Student: The target is an antitoxin from Limosilactobacillus: MNKTFMSGYYQGVIEVAPASLSAAKVEELAVTMTIQHLRHAGVSITTIHDFLIDDLHADTRLVNRYINCDADQLETAQARILAGAFAG

The starting binder is an antibody Fv: VH: EVQLVESGGGLVQPGGSLRLSCAASEFTVSSYIMSWVRQAPGKGLEWVSVIGRFGNTGYADSVKGRFTISRDSSKNTLYLQMNSLRAEDTAVYYCARSSGQKGFQYWGQGTLVTVSS VL: DIQMTQPPSPLFASVGDRVTITCRASQSIDNYLAWYQQKPGKAPKLLIYKASILQSGVPSRFSGSGSETEFTLTISSLQPDDFATYYCQQQYSKPYTFGQGTKVEIK

Predicted complex (target, then binder):
């Protein structure tokens, strides 16, 4: 998986995130969606972890929270974040 | 050897602007996470800003909206555009090749910014 | 923001002493802690990252330990070159905050 492609996905989530979300919530959404997308594409957990932190400076706290979550857990987090965007 | 050289510091009035430069040698700036860190005279270190390998940025709350980190790959140079300067921005500004897990491994010598009437 | 607290400065020591500098985080930072040495008029120099990993080229008398909220930098036998100010820094969450520094001075 090309790092430019992986970065483009992460940045794309940030660009299309609801404008009502705080910057912190946009980052959380981008982290969770990128982990899910890259794991589905067969990228190892270690590679995803190090890419988000060492190439993109994503918060290590967020990455560590979600890196070992399964798809259901990631989708639940995304739904929670997006529900907050529309509640308000 | 890896070298980082800051320039562009000086004396400026409150409300003014400066652009700092950090010229890198022996590595490509866009291949690493880069940060700015400042140190007020006689005080400790304060992280200011970061830019990732692919251009995404982050800022300390104290400078957010006033400072902009950027780079120019053709000149292998990192920049910090500082607007709406305040007295509390007075510091030596360091650029650093940083990592999310492995510390800030290389630092420049620093450039002094003095914000005073 | 995660606050990093170091003991009051200065810390007085003699050549040959075992010197211990502590750093406390206001919340858990796992092991994402770095130690830096700074001498007057110079930029900081990385000593330790990930709490315990020695940076290349740093003398083996320096070591780091700790996790979560309490961290220690140890100099096993202080040398004349080690009189300096030492900063801890967390890299767990932005902003990447530093401790206020601990200056090691000659006794």
């Amino acid at each position: 998986m090309n790092k430019t492609f992986m970065s483009g996905y992460y940045q794309g989530v940030i660009e299309v995130a609801p404008a009502s979300l705080s910057a912190a919530k946009v980052e959380e959404l981008a982290v969770t969606m990128t982990i899910q997308h890259l794991r589905h594409a067969g990228v190892s957990i270690t590679t995803i972890h190090d890419f988000l932190i060492d190439d993109l400076h994503a918060d290590t706290r967020l990455v560590n929270r979600y890196i070992n979550c399964d798809a259901d857990q990631l989708e639940t987090a995304q739904a929670r974040i997006l529900a907050g965007a529309f509640a308000g | 050897e890896v070298q980082l050289v800051e320039s562009g510091g000086g004396l400026v009035q409150p409300g003014g602007s400066l652009r700092l430069s950090c010229a890198a040698s022996e590595f490509t700036v866009s291949s690493y996470i880069m940060s700015w860190v400042r140190q007020a005279p006689g005080k400790g270190l304060e992280w200011v800003s970061v830019i990732g390998r692919f251009g995404n940025t982050g800022y300390a709350d104290s400078v957010k909206g006033r400072f902009t980190i950027s780079r120019d790959s053709s000149k292998n140079t990192l920049y910090l555009q500082m607007n709406s300067l305040r007295a509390e921005d007075t510091a030596v500004y360091y650029c650093a090749r940083s990592s999310g897990q492995k510390g800030f491994q290389y630092w420049g010598q620093g450039t002094l910014v003095t914000v005073s009437s | 923001d995660i606050q990093m607290t170091q003991p009051p400065s200065p810390l007085f020591a003699s050549v040959g002493d075992r010197v211990t500098i502590t750093c406390r985080a206001s919340q858990s930072i796992d092991n994402y802690l770095a130690w830096y040495q700074q001498k007057p008029g110079k930029a900081p120099k990385l000593l330790i990252y990930k709490a315990s990993i020695l940076q290349s080229g740093v003398p083996s008398r320096f070591s780091g330990s700790g996790s979560e909220t309490e961290f220690t930098l140890t100099i096993s036998s202080l040398q004349p070159d080690d009189f300096a100010t030492y900063y801890c820094q967390q890299q767990y969450s932005k902003p990447y905050t530093f401790g206020q520094g601990t200056k090691v001075e000659i006794k």

Where do they meet?

Tutor: Mainly at the target's His57 to Asp59 loop and the flanking helices, which carry Asp50, Asp54, Asp55, Thr60 and Arg61. Binder residues are marked VH or VL, all others are the target's, and numbering is sequential along each chain. Every structure and outcome here comes from computation, not an assay.

Student: VH Gln101 hydrogen-bonds to Asp50 and Asp54, and VL Tyr32 to Asn64. Would VH Gln101Ile with VL Tyr32Trp improve the binder?

Tutor: Probably not; it looks far worse, with no reliable pose. Isoleucine cannot replace those bonds to the aspartates, though tryptophan may also contribute.

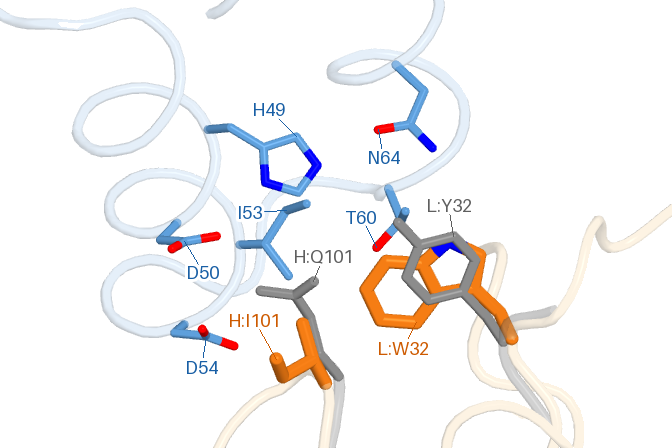
VH Gln101Ile and VL Tyr32Trp overlaid on the starting pose near Asp50, Asp54 and Asn64, with old side chains gray, new ones orange and target residues blue. The close-ups each come from a single predicted structure, whose polar contacts are dashed; the description keeps to bonds found in a majority of the models.

Student: VH Ile51 and VL Tyr96 graze His57, while VL Tyr32 rests on Thr60. Do VH Ile51Arg, VL Tyr32Leu and VL Tyr96Arg weaken or strengthen the grip?

Tutor: They weaken it greatly in the prediction, leaving the pose uncertain. Two long, charged side chains may fit poorly around His57.

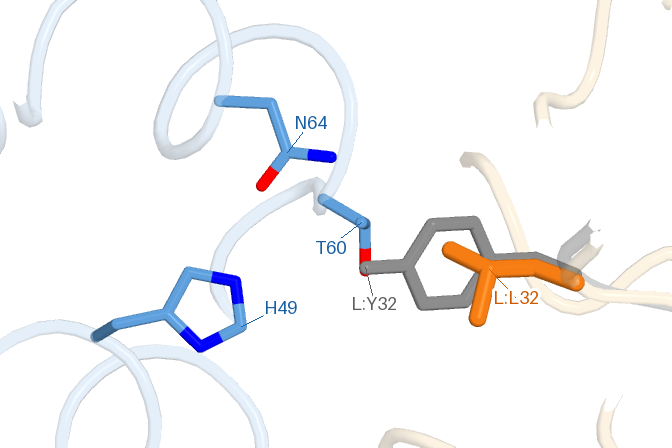
VL Tyr32Leu overlaid on the starting pose near His49, Thr60 and Asn64.

Student: VH Ser99 hydrogen-bonds to Asp54, and VL Ser93 to Asp59. Up, down or flat for VH Ser99Tyr, VL Ser93Arg and VL Tyr96Trp?

Tutor: Predicted binding is sharply down, without a dependable pose. All three add bulk, so crowding is plausible.

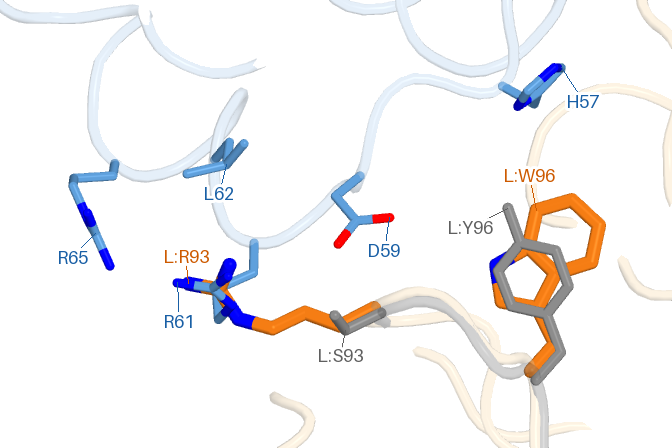
VL Ser93Arg and VL Tyr96Trp overlaid on the starting pose near His57, Asp59 and Arg61.

Student: VH Val50 packs against His57. Would VH Val50Leu help, alongside VL Ser93Thr beside Asp59?

Tutor: Probably not; it looks much worse, and no clear pose emerges. Each adds just one carbon, suggesting that at least one position has little room.

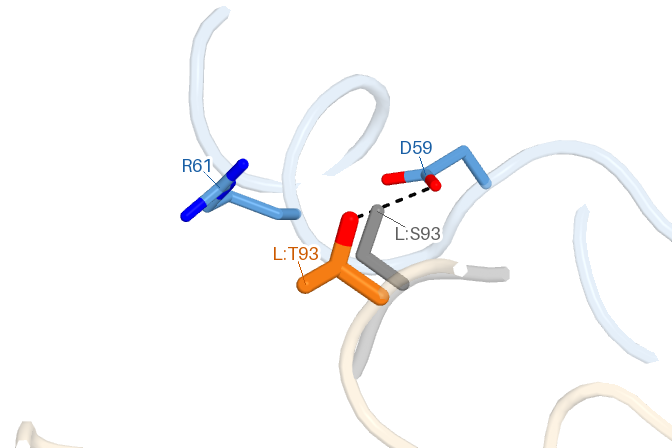
VL Ser93Thr beside Asp59 and Arg61.

Student: VH Thr57 only brushes the target's His57. Does VH Thr57Tyr tighten or loosen the grip, with VH Ser99Lys and VL Ser93Tyr replacing those aspartate-binding serines?

Tutor: It is predicted to loosen greatly, with no trustworthy pose. Lysine complements Asp54 in charge, but size may matter more here.

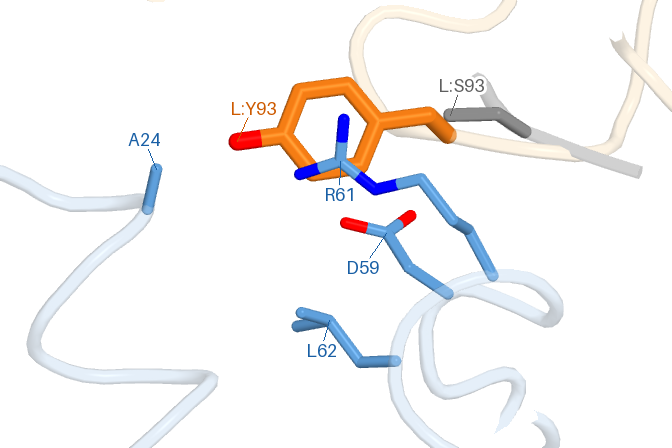
VL Ser93Tyr near Asp59, Arg61 and Leu62.

Student: VL Gln91 skims Thr60. Up, down or flat for VL Gln91Asn, with VL Tyr32His near Asn64 and VL Ser93Ala near Asp59?

Tutor: Up, as modelled, so this becomes the current lead. VL His32 keeps the Thr60 contact without the Asn64 bond, and VL Asn91 still skims Thr60. VL Ala93 trades its hydrogen bond for packing on Asp59 and Arg61, while VL Gln27 gains a bond to Arg61. Smaller side chains may let VL settle better, though none can take sole credit.

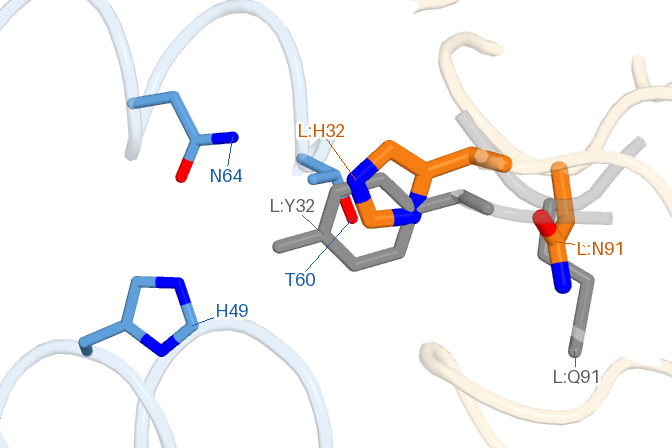
VL Tyr32His and VL Gln91Asn near His49, Thr60 and Asn64.

Student: VH Ile33 packs against Asp54, Asp55 and His57, and VH Arg53 forms a salt bridge with Asp55. Would VH Ile33Gly and VH Arg53Lys be better, with VL His32Tyr at Thr60?

Tutor: Probably not; it looks far worse. VH Gly33 hardly reaches His57, VH Lys53 lacks the salt bridge, and VH Asn56 loses its hold on His57. Those losses seem to outweigh the restored Asn64 bond and new bonds from VH Ser98 to His57.

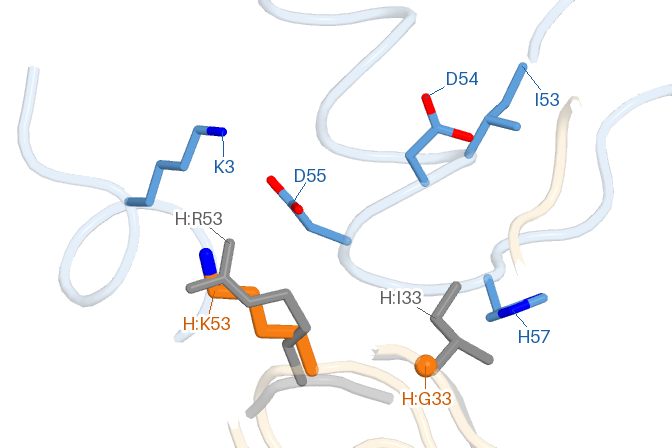
VH Arg53Lys and VH Ile33Gly near Asp54, Asp55 and His57.

Student: VH Gly52 lies near Asp55, and VH Asn56 hydrogen-bonds to Leu56's backbone and His57. Do VH Gly52Asp, VH Arg53Asp and VH Asn56Gly weaken or strengthen the grip?

Tutor: They weaken the predicted grip severely, and the pose is unresolved. Two new negative charges probably repel Asp55, and glycine has no side chain for bonding.

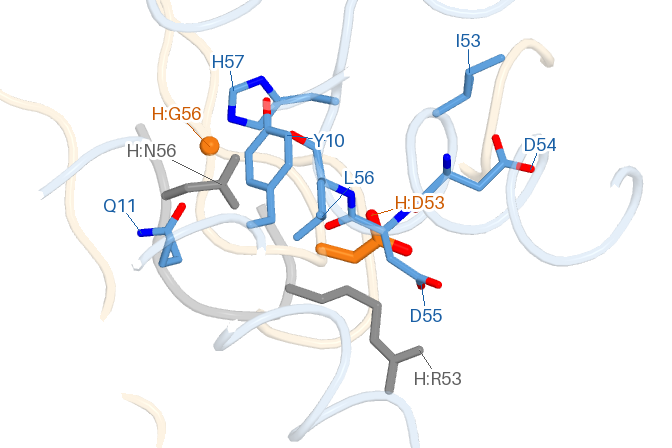
VH Arg53Asp and VH Asn56Gly overlaid on the lead's pose near Asp55, Leu56 and His57.

Student: Up, down or flat for VH Asn56Thr with VH Gln101Ile, replacing the amides that bond to His57 and to Asp50 and Asp54?

Tutor: Far down in the prediction, with no convincing pose. Both replacements are shorter and branched, and likely cannot reproduce those bonds.

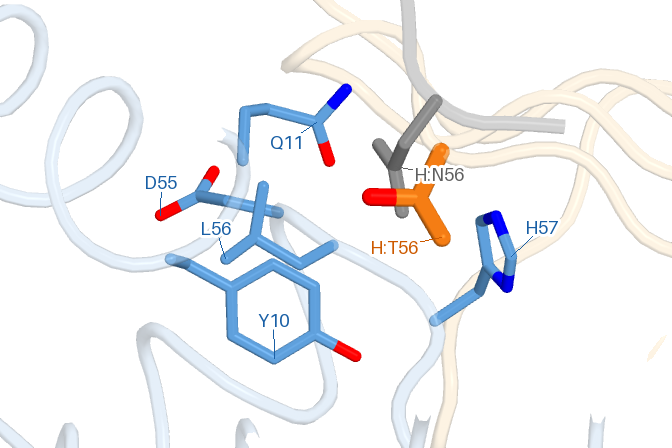
VH Asn56Thr overlaid on the lead's pose near Leu56 and His57.

Student: VH Phe54 packs against Lys3, Ser7 and Leu56. Would VH Phe54Ile help, together with VH Ile51Val at the fringe of His57?

Tutor: Probably, yes, and both carry into the new lead. VH Ile54 touches Gln11 and Leu56, while VH Val51 stays peripheral. VH Arg53 now packs on Lys3, and VH Ser99 regains its lapsed bond to Asp54. Removing the ring may help the loop seat itself, but the two substitutions cannot be separated.

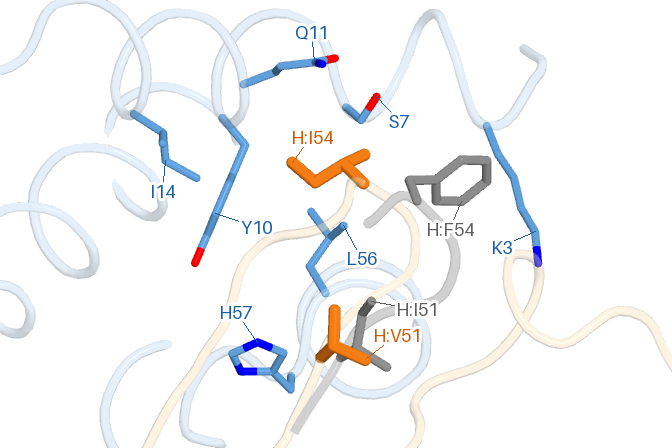
VH Phe54Ile and VH Ile51Val near Lys3, Ser7, Gln11, Leu56 and His57.

Student: VH Ser99 and VH Gln101 both bond to Asp54, and VL Ala93 touches Asp59 and Arg61. Do VH Ser99Trp, VH Gln101Phe and VL Ala93Ser strengthen or weaken the grip?

Tutor: They are expected to weaken it greatly, and no firm pose appears. The starting design accommodates VL Ser93, so the large rings against an acidic patch are likelier causes.

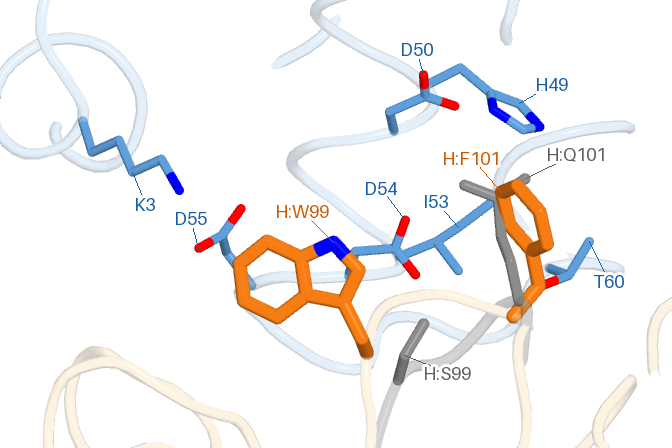
VH Gln101Phe and VH Ser99Trp overlaid on the lead's pose near Asp50, Ile53 and Asp54.

Student: VL Lys94 forms salt bridges with Glu27 and Asp59. Up, down or flat for VL Lys94Glu, with VH Gly52Glu near Asp55 and VH Ser99Thr at Asp54?

Tutor: Steeply down, by prediction, with the pose in doubt. Both glutamates would face acidic residues, making repulsion a likely explanation.

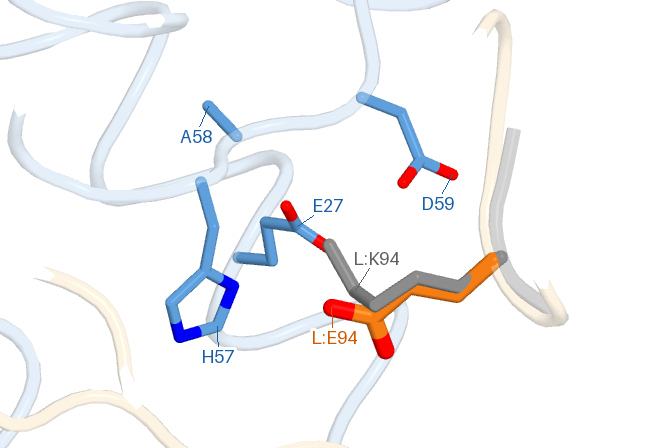
VL Lys94Glu overlaid on the lead's pose near Glu27, His57 and Asp59.

Student: VL Tyr92 packs on Thr60 and Arg61 and pairs with their backbone, while VH Ser98 has no lasting contact. Would VL Tyr92Asp and VH Ser98Phe help, with VH Ile54Ala near Gln11 and Leu56?

Tutor: Probably, yes; this becomes the current lead. VL Asp92 keeps the backbone bonds and adds a salt bridge to Arg61, a plausible source of the gain. VH Ala54 touches Ser7 instead. VH Phe98 makes no consistent contact, so its role is unexplained.

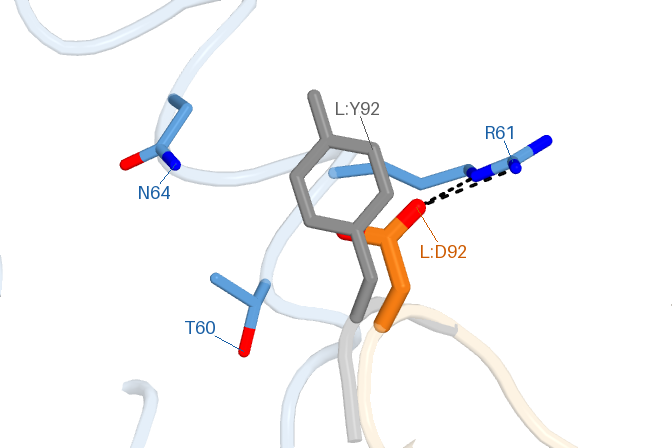
VL Tyr92Asp beside Thr60, Arg61 and Asn64.

Student: With VL Asp92 paired to Arg61, VL His32 on Thr60 and VH Val50 on His57, do VL Asp92Arg, VL His32Asp and VH Val50Asp weaken or strengthen the grip?

Tutor: The modelled grip is much weaker, with no settled pose. Arginine would confront Arg61, and the aspartates put charge where there is packing.

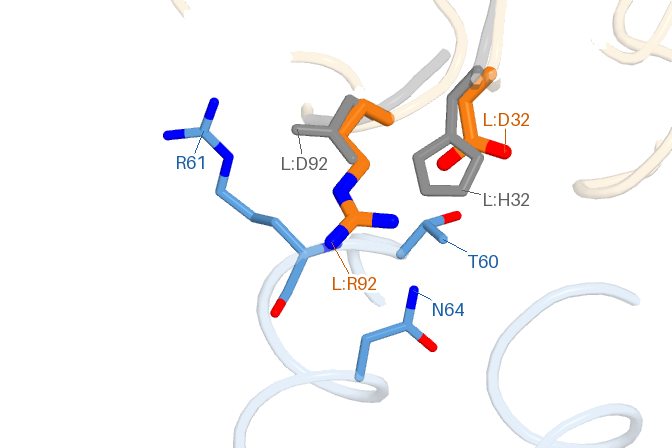
VL Asp92Arg and VL His32Asp overlaid on the lead's pose near Thr60, Arg61 and Asn64.

Student: VH Ile33 and VH Ser99 both meet Asp54, and VL Ala93 meets Asp59. Up, down or flat for VH Ile33Ala, VH Ser99Phe and VL Ala93Leu?

Tutor: Predicted binding is far down, and the pose is unreliable. This probably hollows out one contact while crowding two others.

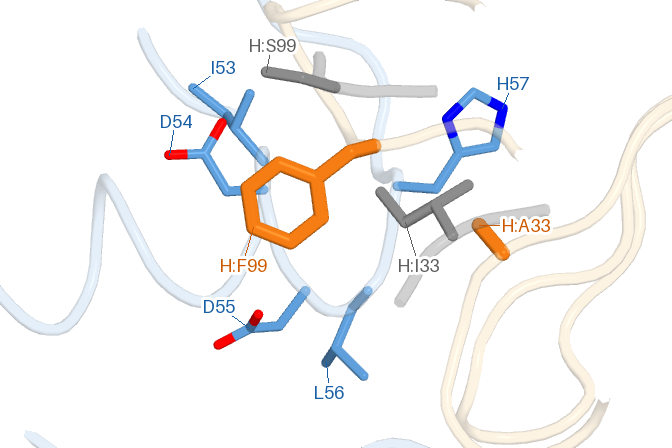
VH Ile33Ala and VH Ser99Phe near Asp54, Asp55 and His57.

Student: VH Asn56 and VL Lys94 both hydrogen-bond to His57, and VH Ala54 touches Ser7. Would VH Asn56Leu, VL Lys94Tyr and VH Ala54Ser improve things?

Tutor: Probably not; it looks far worse, lacking a credible pose. Leucine's side chain cannot hydrogen-bond and tyrosine cannot form the salt bridges, which likely undermines the hold on the target's loop.

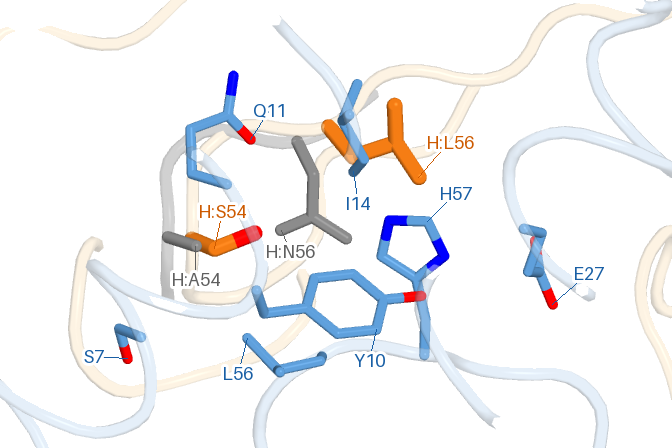
VH Asn56Leu and VH Ala54Ser overlaid on the lead's pose near Ser7, Leu56 and His57.

Student: Which design is best overall?

Tutor: The current lead, with VH Ile51Val, VH Phe54Ala, VH Ser98Phe, VL Tyr32His, VL Gln91Asn, VL Tyr92Asp and VL Ser93Ala. Its interface is confidently modelled, and it is predicted to bind far better than the start: VH: EVQLVESGGGLVQPGGSLRLSCAASEFTVSSYIMSWVRQAPGKGLEWVSVVGRAGNTGYADSVKGRFTISRDSSKNTLYLQMNSLRAEDTAVYYCARFSGQKGFQYWGQGTLVTVSS VL: DIQMTQPPSPLFASVGDRVTITCRASQSIDNHLAWYQQKPGKAPKLLIYKASILQSGVPSRFSGSGSETEFTLTISSLQPDDFATYYCQQNDAKPYTFGQGTKVEIK

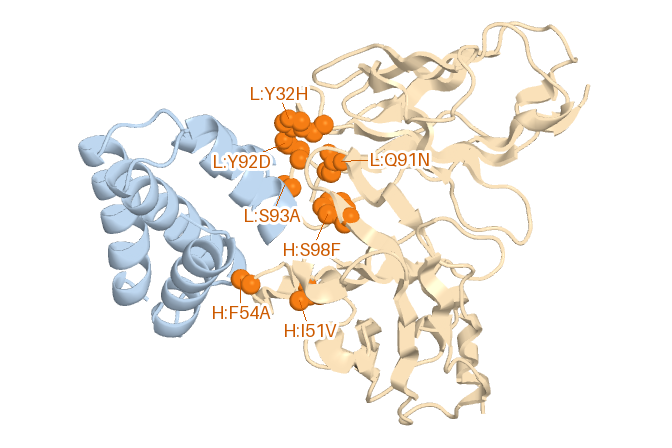
The final complex, with the target pale blue, the binder pale orange and changed side chains as orange spheres.

Student: What does this target want from a binder?

Tutor: The predictions favor matched charges: VH Arg53 against Asp55, VL Lys94 against Glu27 and Asp59, and VL Asp92 against Arg61. They favor neutral hydrogen-bonding side chains at VH Ser99 and VH Gln101 for the Asp50 and Asp54 patch, and at VH Asn56 for Leu56 and His57. VH Ile33 and VH Val50 supply compact hydrophobic packing around His57, while small residues suit VH position 54 and VL position 93.

They disfavor acids facing the target's acids, extra bulk at VH position 99 or VL position 93, and stripping away the central packing or hydrogen bonds. Every variant combines substitutions, so each positional preference remains an inference.